# Mutating a nanobody against a cAMP-binding domain

The target is an alphaproteobacterial cAMP-binding domain, from CRP or a regulatory subunit of cAMP-dependent protein kinases.

Target: MAVPHNLALLLKANPFFAGLGDEAIEAIAVLCVSRHLDPGETLFLKGDPGDALYAVRRGQIRIATGSPSGKRLTLNLLGPGDVFGEVALLDGRPRTADAVAVEPTELYTVLRRDFFSLLERRPSVATRLIELLCERIRWMSSQIEERALLPLEARLAHRLVALSEDYGRDLHVSQEELAIFVGASRESVNRQLQNWRRRGWVELSRNCIRVLHPSHLYRSSDDSADTRDSV

Starting nanobody, numbered sequentially: QLQLVESGGGLVQAGGSLRLSCTASGSTFYMGWFRQGPGKEREFVASILWSGRGTYYADSVKGRFTISRDNAKNTLYLQMNSLKSEDTAVYYCAANNDRGLSFSKVHWGKGTRVTVSS

The predicted pose of the binder on its target:
């Protein structure tokens, strides 16, 4: 089944592909192959080759990984319109998480081999992709610089949220290590973590921080300037 | 997560103009406009990358619509000129804030309605 217009729409919404232009996006869409998964079926496991990208047409994919303690944790649920595996498509490095269908799922699949064959036939697509990746690098660099200028509360919240997305909600990190990462004293980090503990947003134990409510940390990092006037 | 709030929709006569806005709750790499007309599937309208250099338009709106963004305000704009009845739709804001993860998730606003009367 070929639905290249629908895949082209999904690619135009995805930041990895949006800058390539209509002709390139249509050429990529023509490469796609449909893939069906039953509920509970594994698409790939952590460590598998990064030999394709996927776009969700219908259904839902659970992205999950094991923590250092061996527990499994869901990193995200991807639904229609979401794309995954795009970086692995380009660099071919192993998958960093498991992907499992949680309901009947239809995917568009673009194989790495076919994508690179397209780049060889149309070098202008590769040039545009390089330019887009450079812009992405510049944006990420500006985000790192901007975050370094934020108040401690926002810097610490950003760090904890990022770690929990990578490693799950039980973070085996010391407050001293966090202080180094965010450029603050251990005392200031402890004070902030104690504030969040009193609110029930985290739990603290020796060398472990459990993130109970990451959604509250997201809002704290995004809205801190407006909420400070009420103290 | 990332919140997107559209505004600026309304009723306008054919040939008229309208300016849509979308404010994001945080920094974004990609922002774009999509629309869904009565009885139609959602379709791409325009998109813009963080730098402002990468602007893209659907053929149906080229020359009539202009996308822009103000990164200091985290706000996306769509200036719509020479409106036609076929531009009648709910217009949706889309964005991605790229956290360097192994997947790419698109966030959607609730939409703002544009009606072009003849």
């Amino acid at each position: 089944m070929a639905v290249p217009h629908n895949l082209a729409l999904l690619l135009k919404a995805n930041p990895f592909f949006a800058g390539l232009g209509d002709e390139a996006i249509e050429a990529i869409a023509v490469l796609c192959v449909s893939r069906h998964l039953d509920p509970g079926e594994t698409l790939f496991l952590k460590g598998d080759p990064g030999d394709a990208l996927y776009a969700v047409r219908r259904g839902q994919i659970r992205i999950a990984t094991g923590s250092p303690s061996g527990k499994r944790l869901t990193l995200n649920l991807l639904g229609p319109g979401d794309v995954f595996g795009e970086v692995a498509l380009l660099d071919g490095r192993p998958r960093t998480a498991d992907a499992v269908a949680v309901e009947p799922t239809e995917l568009y699949t673009v194989l790495r081999r076919d994508f690179f064959s397209l780049l060889e036939r149309r070098p202008s697509v590769a040039t545009r992709l390089i330019e887009l990746l450079c812009e992405r690098i510049r944006w990420m660099s500006s985000q790192i610089e901007e975050r370094a200028l934020l108040p401690l509360e926002a810097r610490l919240a950003h760090r904890l949220v990022a770690l929990s997305e990578d490693y799950g909600r039980d973070l085996h990190v010391s407050q001293e290590e966090l202080a180094i990462f965010v450029g603050a004293s251990r005392e200031s980090v402890n004070r902030q973590l104690q504030n969040w503990r009193r609110r029930g947003w985290v739990e603290l134990s020796r060398n472990c921080i459990r993130v109970l409510h990451p959604s509250h940390l997201y809002r704290s990092s995004d809205d801190s300037a407006d909420t400070r006037d009420s103290v | 997560q990332l919140q997107l709030v559209e505004s600026g929709g309304g009723l306008v006569q054919a040939g008229g103009s309208l300016r849509l806005s979308c404010t994001a709750s945080g920094s974004t790499f990609y922002m774009g406009w999509f629309r869904q007309g009565p009885g139609k599937e959602r379709e791409f309208v325009a998109s813009i990358l963080w730098s402002g250099r990468g602007t893209y338009y659907a053929d149906s709106v080229k020359g009539r619509f202009t996308i822009s963004r103000d990164n200091a305000k985290n706000t996306l704009y769509l200036q719509m000129n020479s409106l036609k009845s076929e531009d009648t739709a709910v217009y949706y804001c889309a964005a991605n804030n790229d956290r360097g993860l192994s997947f790419s998730k698109v966030h959607w606003g609730k939409g703002t309605r544009v009606t072009v009367s003849s």

Structures and binding outcomes alike are computed predictions, not measurements.

## F29M/S51K/S104R

Would dropping F29M/S51K/S104R mean missing a better binder? No, predicted binding declines, and the starting design remains the reference.

In the binder, Phe29 rests against target Pro15 and Trp139, while Ser51 and Ser104 hydrogen-bond to target Glu135 and Asn14, respectively. The mutant cannot be placed reliably, so the cause is unclear.

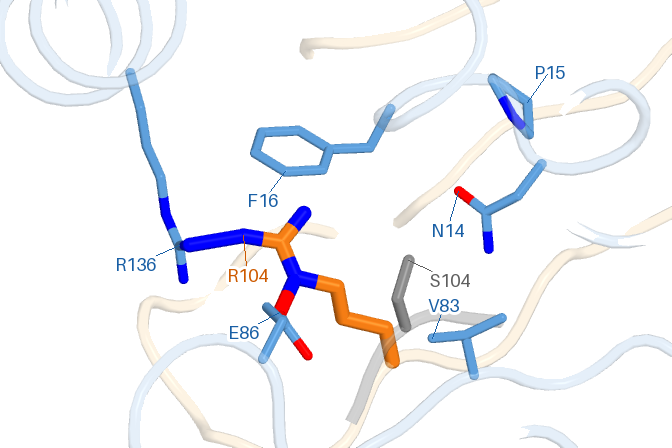
S104R near target Asn14, Val83 and Glu86, with the old side chain gray, the new one orange and target residues blue. These views use one predicted model apiece and draw its polar contacts as dashes; a bond that most other predictions lack is treated as absent in the text.

## Y56N

Does Y56N make the binder stick better? Yes, predicted binding improves, and this mutant becomes the reference.

Tyr56 lies against target Ala18, Gly19 and Gly21, whereas Asn56 only grazes the surface. Binder Arg53 gains a salt bridge to target Glu135, so removing the ring may allow a better fit elsewhere.

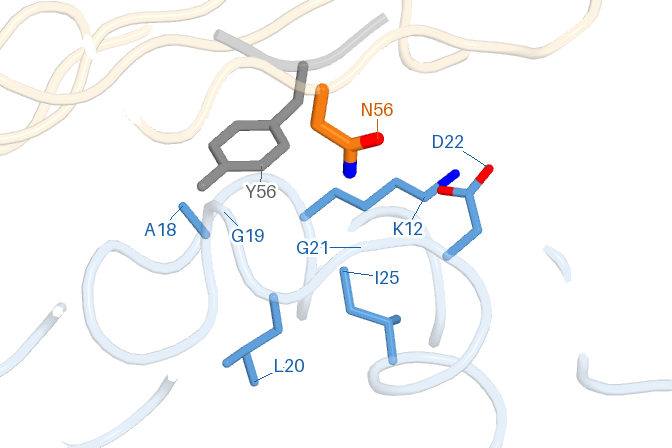
Y56N beside target Ala18, Gly19, Gly21 and Asp22.

## Y30I/N56Y/D98Q

Is Y30I/N56Y/D98Q an improvement? No, modelled binding is about the same, and the reference stands.

Ile30 lacks tyrosine's hydrogen bond to the target's Lys12 backbone, and Gln98 replaces a salt bridge to target Arg136 with a hydrogen bond. In the shifted pose, Tyr56 bonds to target Gly19 and Arg128. Gains and losses may cancel.

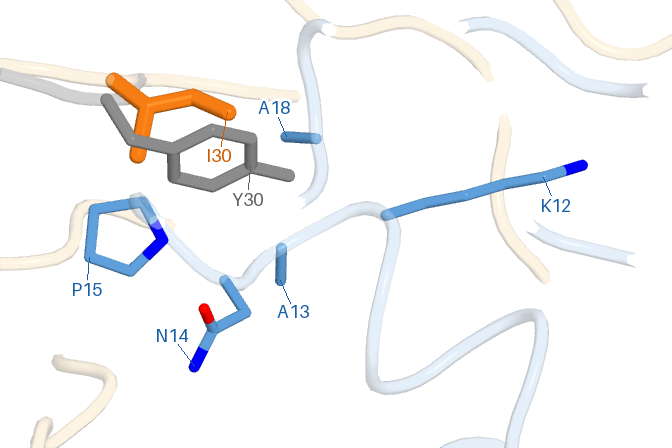
Y30I beside target Lys12, Pro15 and Ala18.

## R99V

Does R99V undermine what the reference does well? No, it is predicted to bind better, and it is carried forward.

Arg99 forms a salt bridge with target Asp166, while Val99 instead nestles against target Arg136, Trp139 and Met140. Covering this largely nonpolar patch may be worth more than the charge pair.

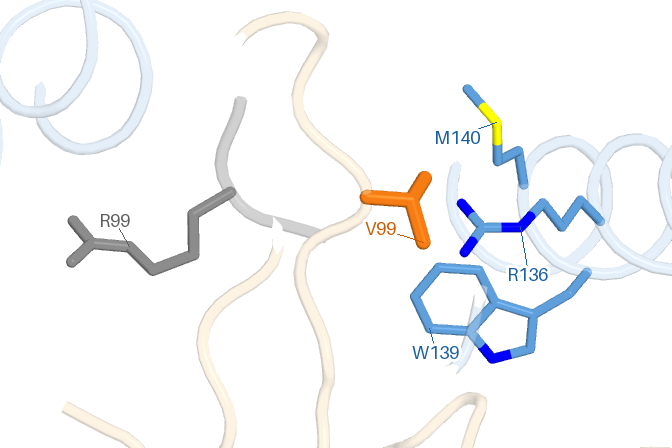
R99V near target Arg136, Trp139 and Met140, with the old binder laid onto the new pose.

## R53G/S104R

How does R53G/S104R compare with the reference? It is predicted to outperform it, and both mutations are kept.

Gly53 gives up the salt bridge to target Glu135. As the pose shifts, position 104 trades serine's bonds with target Val83 and Glu86 for hydrogen bonds to Asn76 and Leu77 and a salt bridge to Asp82. Arginine's reach plausibly helps, but neither mutation is tested alone.

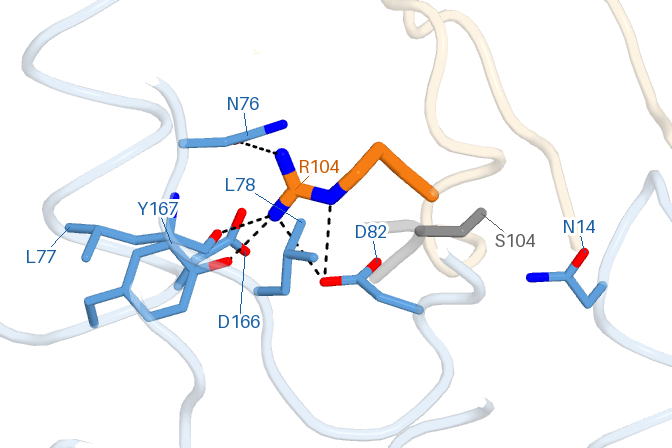
S104R among target Asn76, Leu77, Leu78 and Asp82.

## Y30L

Will the target be bound less tightly after Y30L? Yes, far less tightly in the prediction, so Tyr30 stays.

Leu30 still touches target Ala13, Pro15 and Ala18, but the hydrogen bond to the Lys12 backbone disappears and the pose shifts. The ring and hydroxyl probably matter here, although Ile30 is tolerated alongside other mutations in an earlier background.

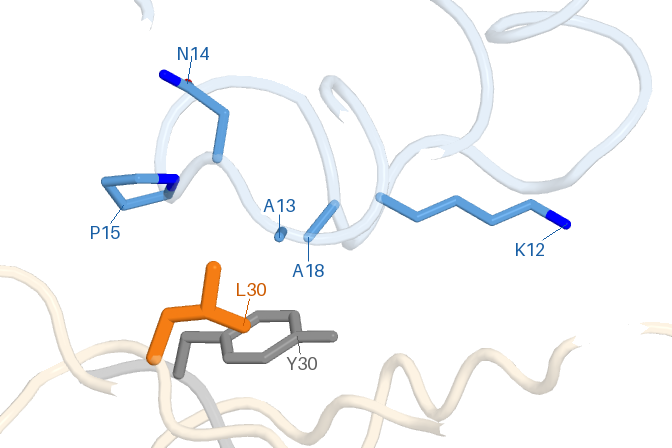
Y30L beside target Lys12, Ala13 and Pro15.

## L49Q

Would we overlook a better binder by discarding L49Q? No, computed binding falls sharply, and the reference is unchanged.

Leucine and glutamine both contact target Leu132 and Glu135, so the contacts explain little. One possibility is that the polar amide is shielded from water without gaining a hydrogen-bond partner.

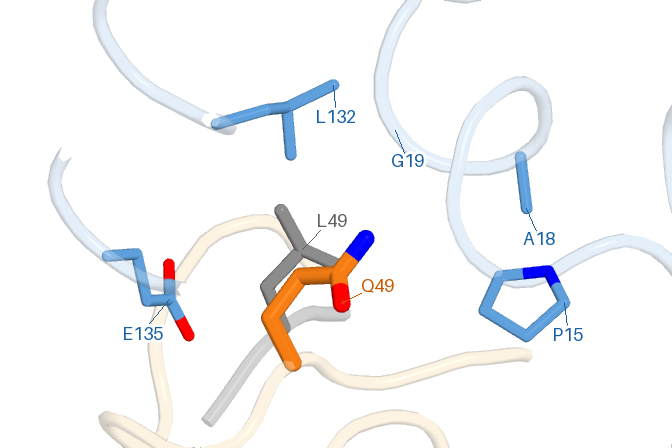
L49Q next to target Leu132 and Glu135.

## Y30F/N97P/F103L

Does Y30F/N97P/F103L strengthen the binder's grip? No, predicted binding is far worse, and none of these mutations is kept.

Phe30 lacks the hydroxyl that bonds to target Lys12. Proline constrains the backbone where Asn97 makes little contact, and Leu103 removes a ring lying against target Pro15, Phe16 and Arg136. Without a dependable pose, we cannot divide the blame.

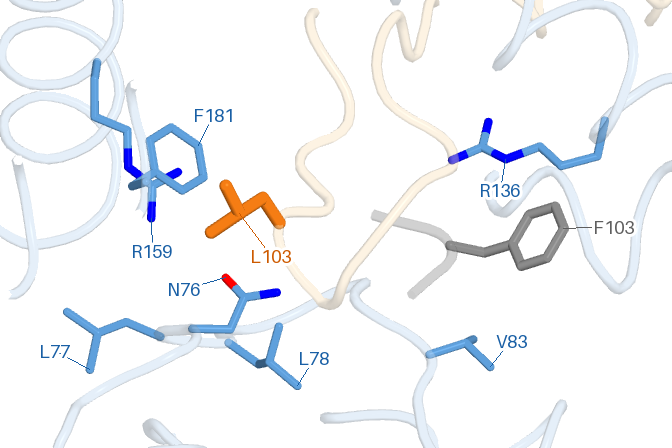
F103L near target Asn76, Leu78 and Val83, with the mutant laid onto the earlier design's pose.

## S27N/S47F/W50H

Does S27N/S47F/W50H represent progress? No, it is a large predicted regression, and the reference holds.

Binder Ser27 and Trp50 both touch target Trp139, with Trp50 also covering Arg138 and Ser142. Histidine offers that helix less surface, while Phe47 adds bulk where serine just brushes target Ala18. Either could hurt, but the mutant's placement is too uncertain to tell.

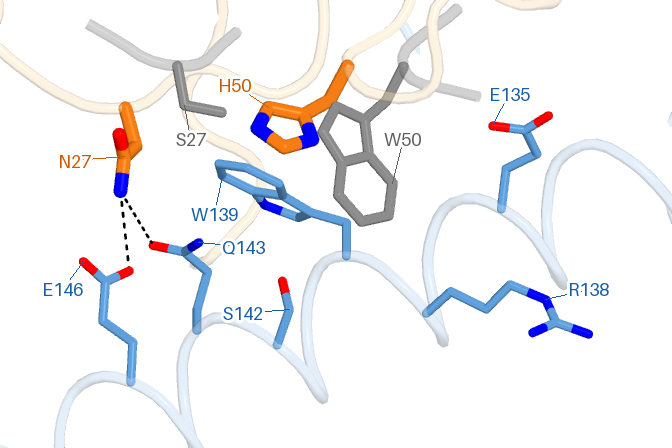
W50H and S27N along target Arg138, Trp139, Ser142 and Gln143.

## S51I/N56Y

Does S51I/N56Y erode the reference's strengths? Yes, predicted binding suffers greatly, so the pair is set aside.

Isoleucine cannot reproduce Ser51's side-chain hydrogen bond to target Glu135, and Tyr56 restores bulk near target Gly19. Both may contribute, though no trustworthy pose shows how.

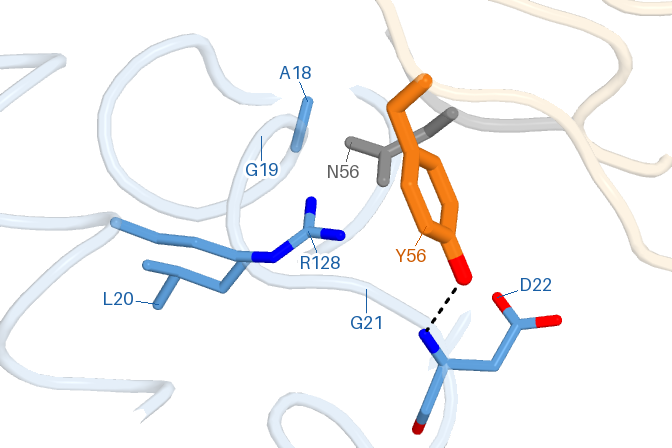
N56Y near target Ala18, Gly19 and Arg128.

## N56Y

How does N56Y alone measure up? It is predicted to underperform the reference, so Asn56 stays.

Where asparagine only skims the target, tyrosine hydrogen-bonds to Gly19 and Arg128. Yet the pose shifts, and binder Phe103 loses target Asn14, Pro15 and Phe16. Richer local contacts apparently come at a cost elsewhere.

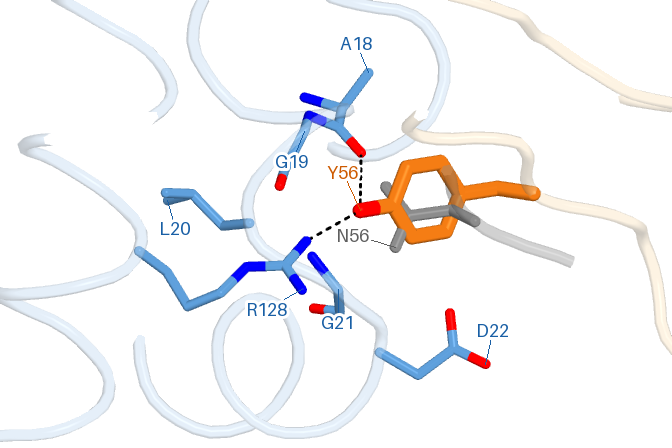
N56Y beside target Gly19, Gly21 and Arg128.

## F29I/L49G/R104L

Will F29I/L49G/R104L loosen the hold on the target? No, tighter binding is predicted, making this the reference.

Ile29 keeps target Arg136 and Trp139 from phenylalanine's wider footprint, and Gly49 leaves target Leu132. Leu104 exchanges arginine's salt bridge for packing against target Phe16, Phe17 and Val83, a natural setting for a nonpolar side chain. The pose shifts, and binder Tyr30 now bonds to the backbone of target Leu132 instead of Lys12. The smaller residues may permit this rearrangement, but credit belongs to the combination.

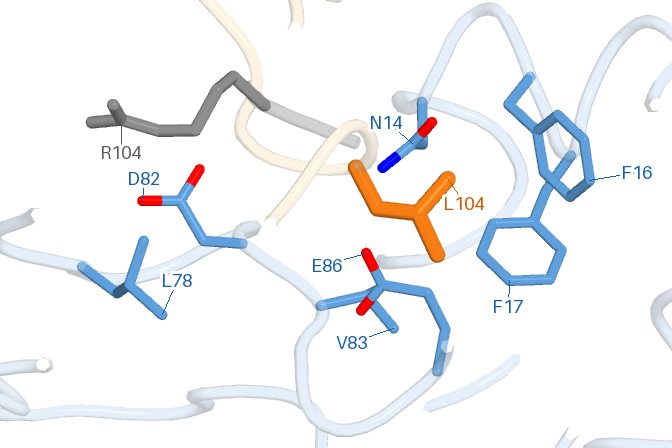
R104L among target Phe16, Phe17, Asp82 and Val83.

## N96A

If we leave out N96A, do we lose a better binder? No, expected binding declines, and Asn96 is retained.

Alanine preserves contact with target Pro15 but loses asparagine's hydrogen bonds to target Asn14 and the Phe16 backbone. The amide probably helps anchor this binder loop.

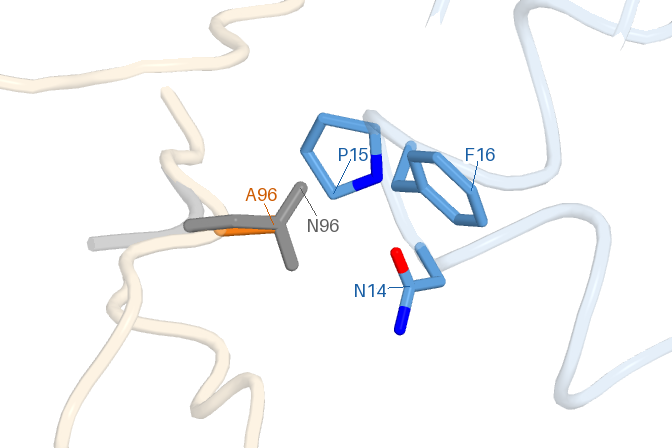
N96A beside target Asn14, Pro15 and Phe16.

## S102H/L104A

Does S102H/L104A help the binder hold on? No, modelled binding worsens, and the reference stays.

His102 touches target Ile63 but lacks serine's hydrogen bond to the Val83 backbone. Ala104 still bonds through its backbone, yet no longer reaches target Phe16 and Phe17. Either loss could explain the decline.

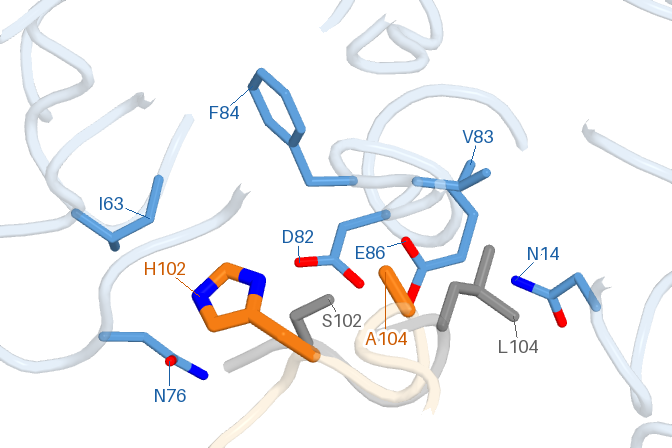
L104A and S102H near target Asn14, Ile63 and Val83.

## F103D/L104K

Is F103D/L104K a step forward? No, predicted binding is far worse, and neither mutation is adopted.

Asp103 hardly engages the target, whereas Phe103 lies against its Phe16, Glu86 and Arg136. Lys104 retains much of leucine's packing and pairs with target Glu86, but sits near the positive Arg136. Lost aromatic packing and charge repulsion may outweigh that salt bridge.

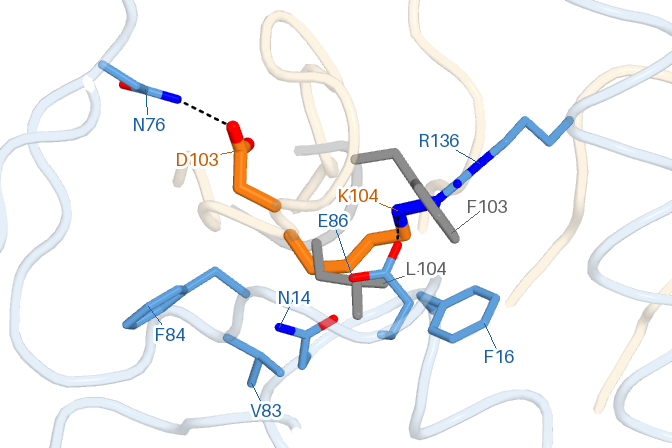
L104K and F103D near target Phe16, Glu86 and Arg136.

## What this target wants

The best design carries F29I/L49G/R53G/Y56N/R99V/S104L. It is predicted to bind far better than the start, with a confidently modelled interface.

Its sequence: QLQLVESGGGLVQAGGSLRLSCTASGSTIYMGWFRQGPGKEREFVASIGWSGGGTNYADSVKGRFTISRDNAKNTLYLQMNSLKSEDTAVYYCAANNDVGLSFLKVHWGKGTRVTVSS

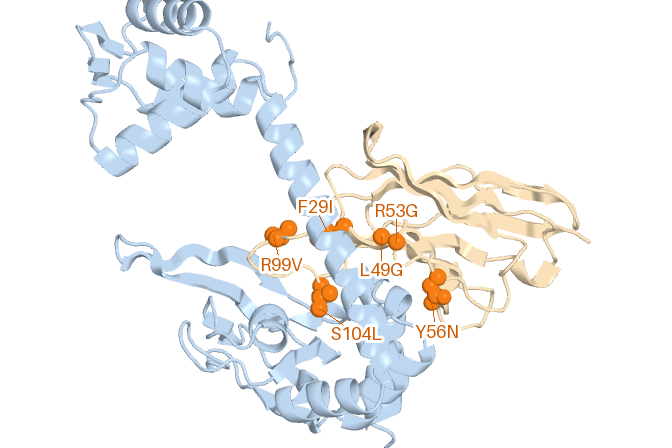
The final complex, with the target pale blue, the binder pale orange and side chains that differ from the start as orange spheres.

The predictions favor nonpolar side chains on two target patches: binder Ile29 and Trp50 around Trp139, and binder Phe103 and Leu104 around Phe16. Valine is also preferred over arginine at binder position 99.

Around that packing, they favor well-placed hydrogen bonds. Single mutations support binder Tyr30 and Asn96, while the case for Ser51 facing target Glu135 rests on combinations. Binder Asp98 and Lys105 complement the charges of target Arg136 and Asp82.

Smaller can be better: asparagine is preferred over tyrosine at binder position 56, and glycines at 49 and 53 work alongside their accompanying mutations. The predictions disfavor leucine at 30, glutamine at 49, alanine at 96, and aspartate at 103 paired with lysine at 104.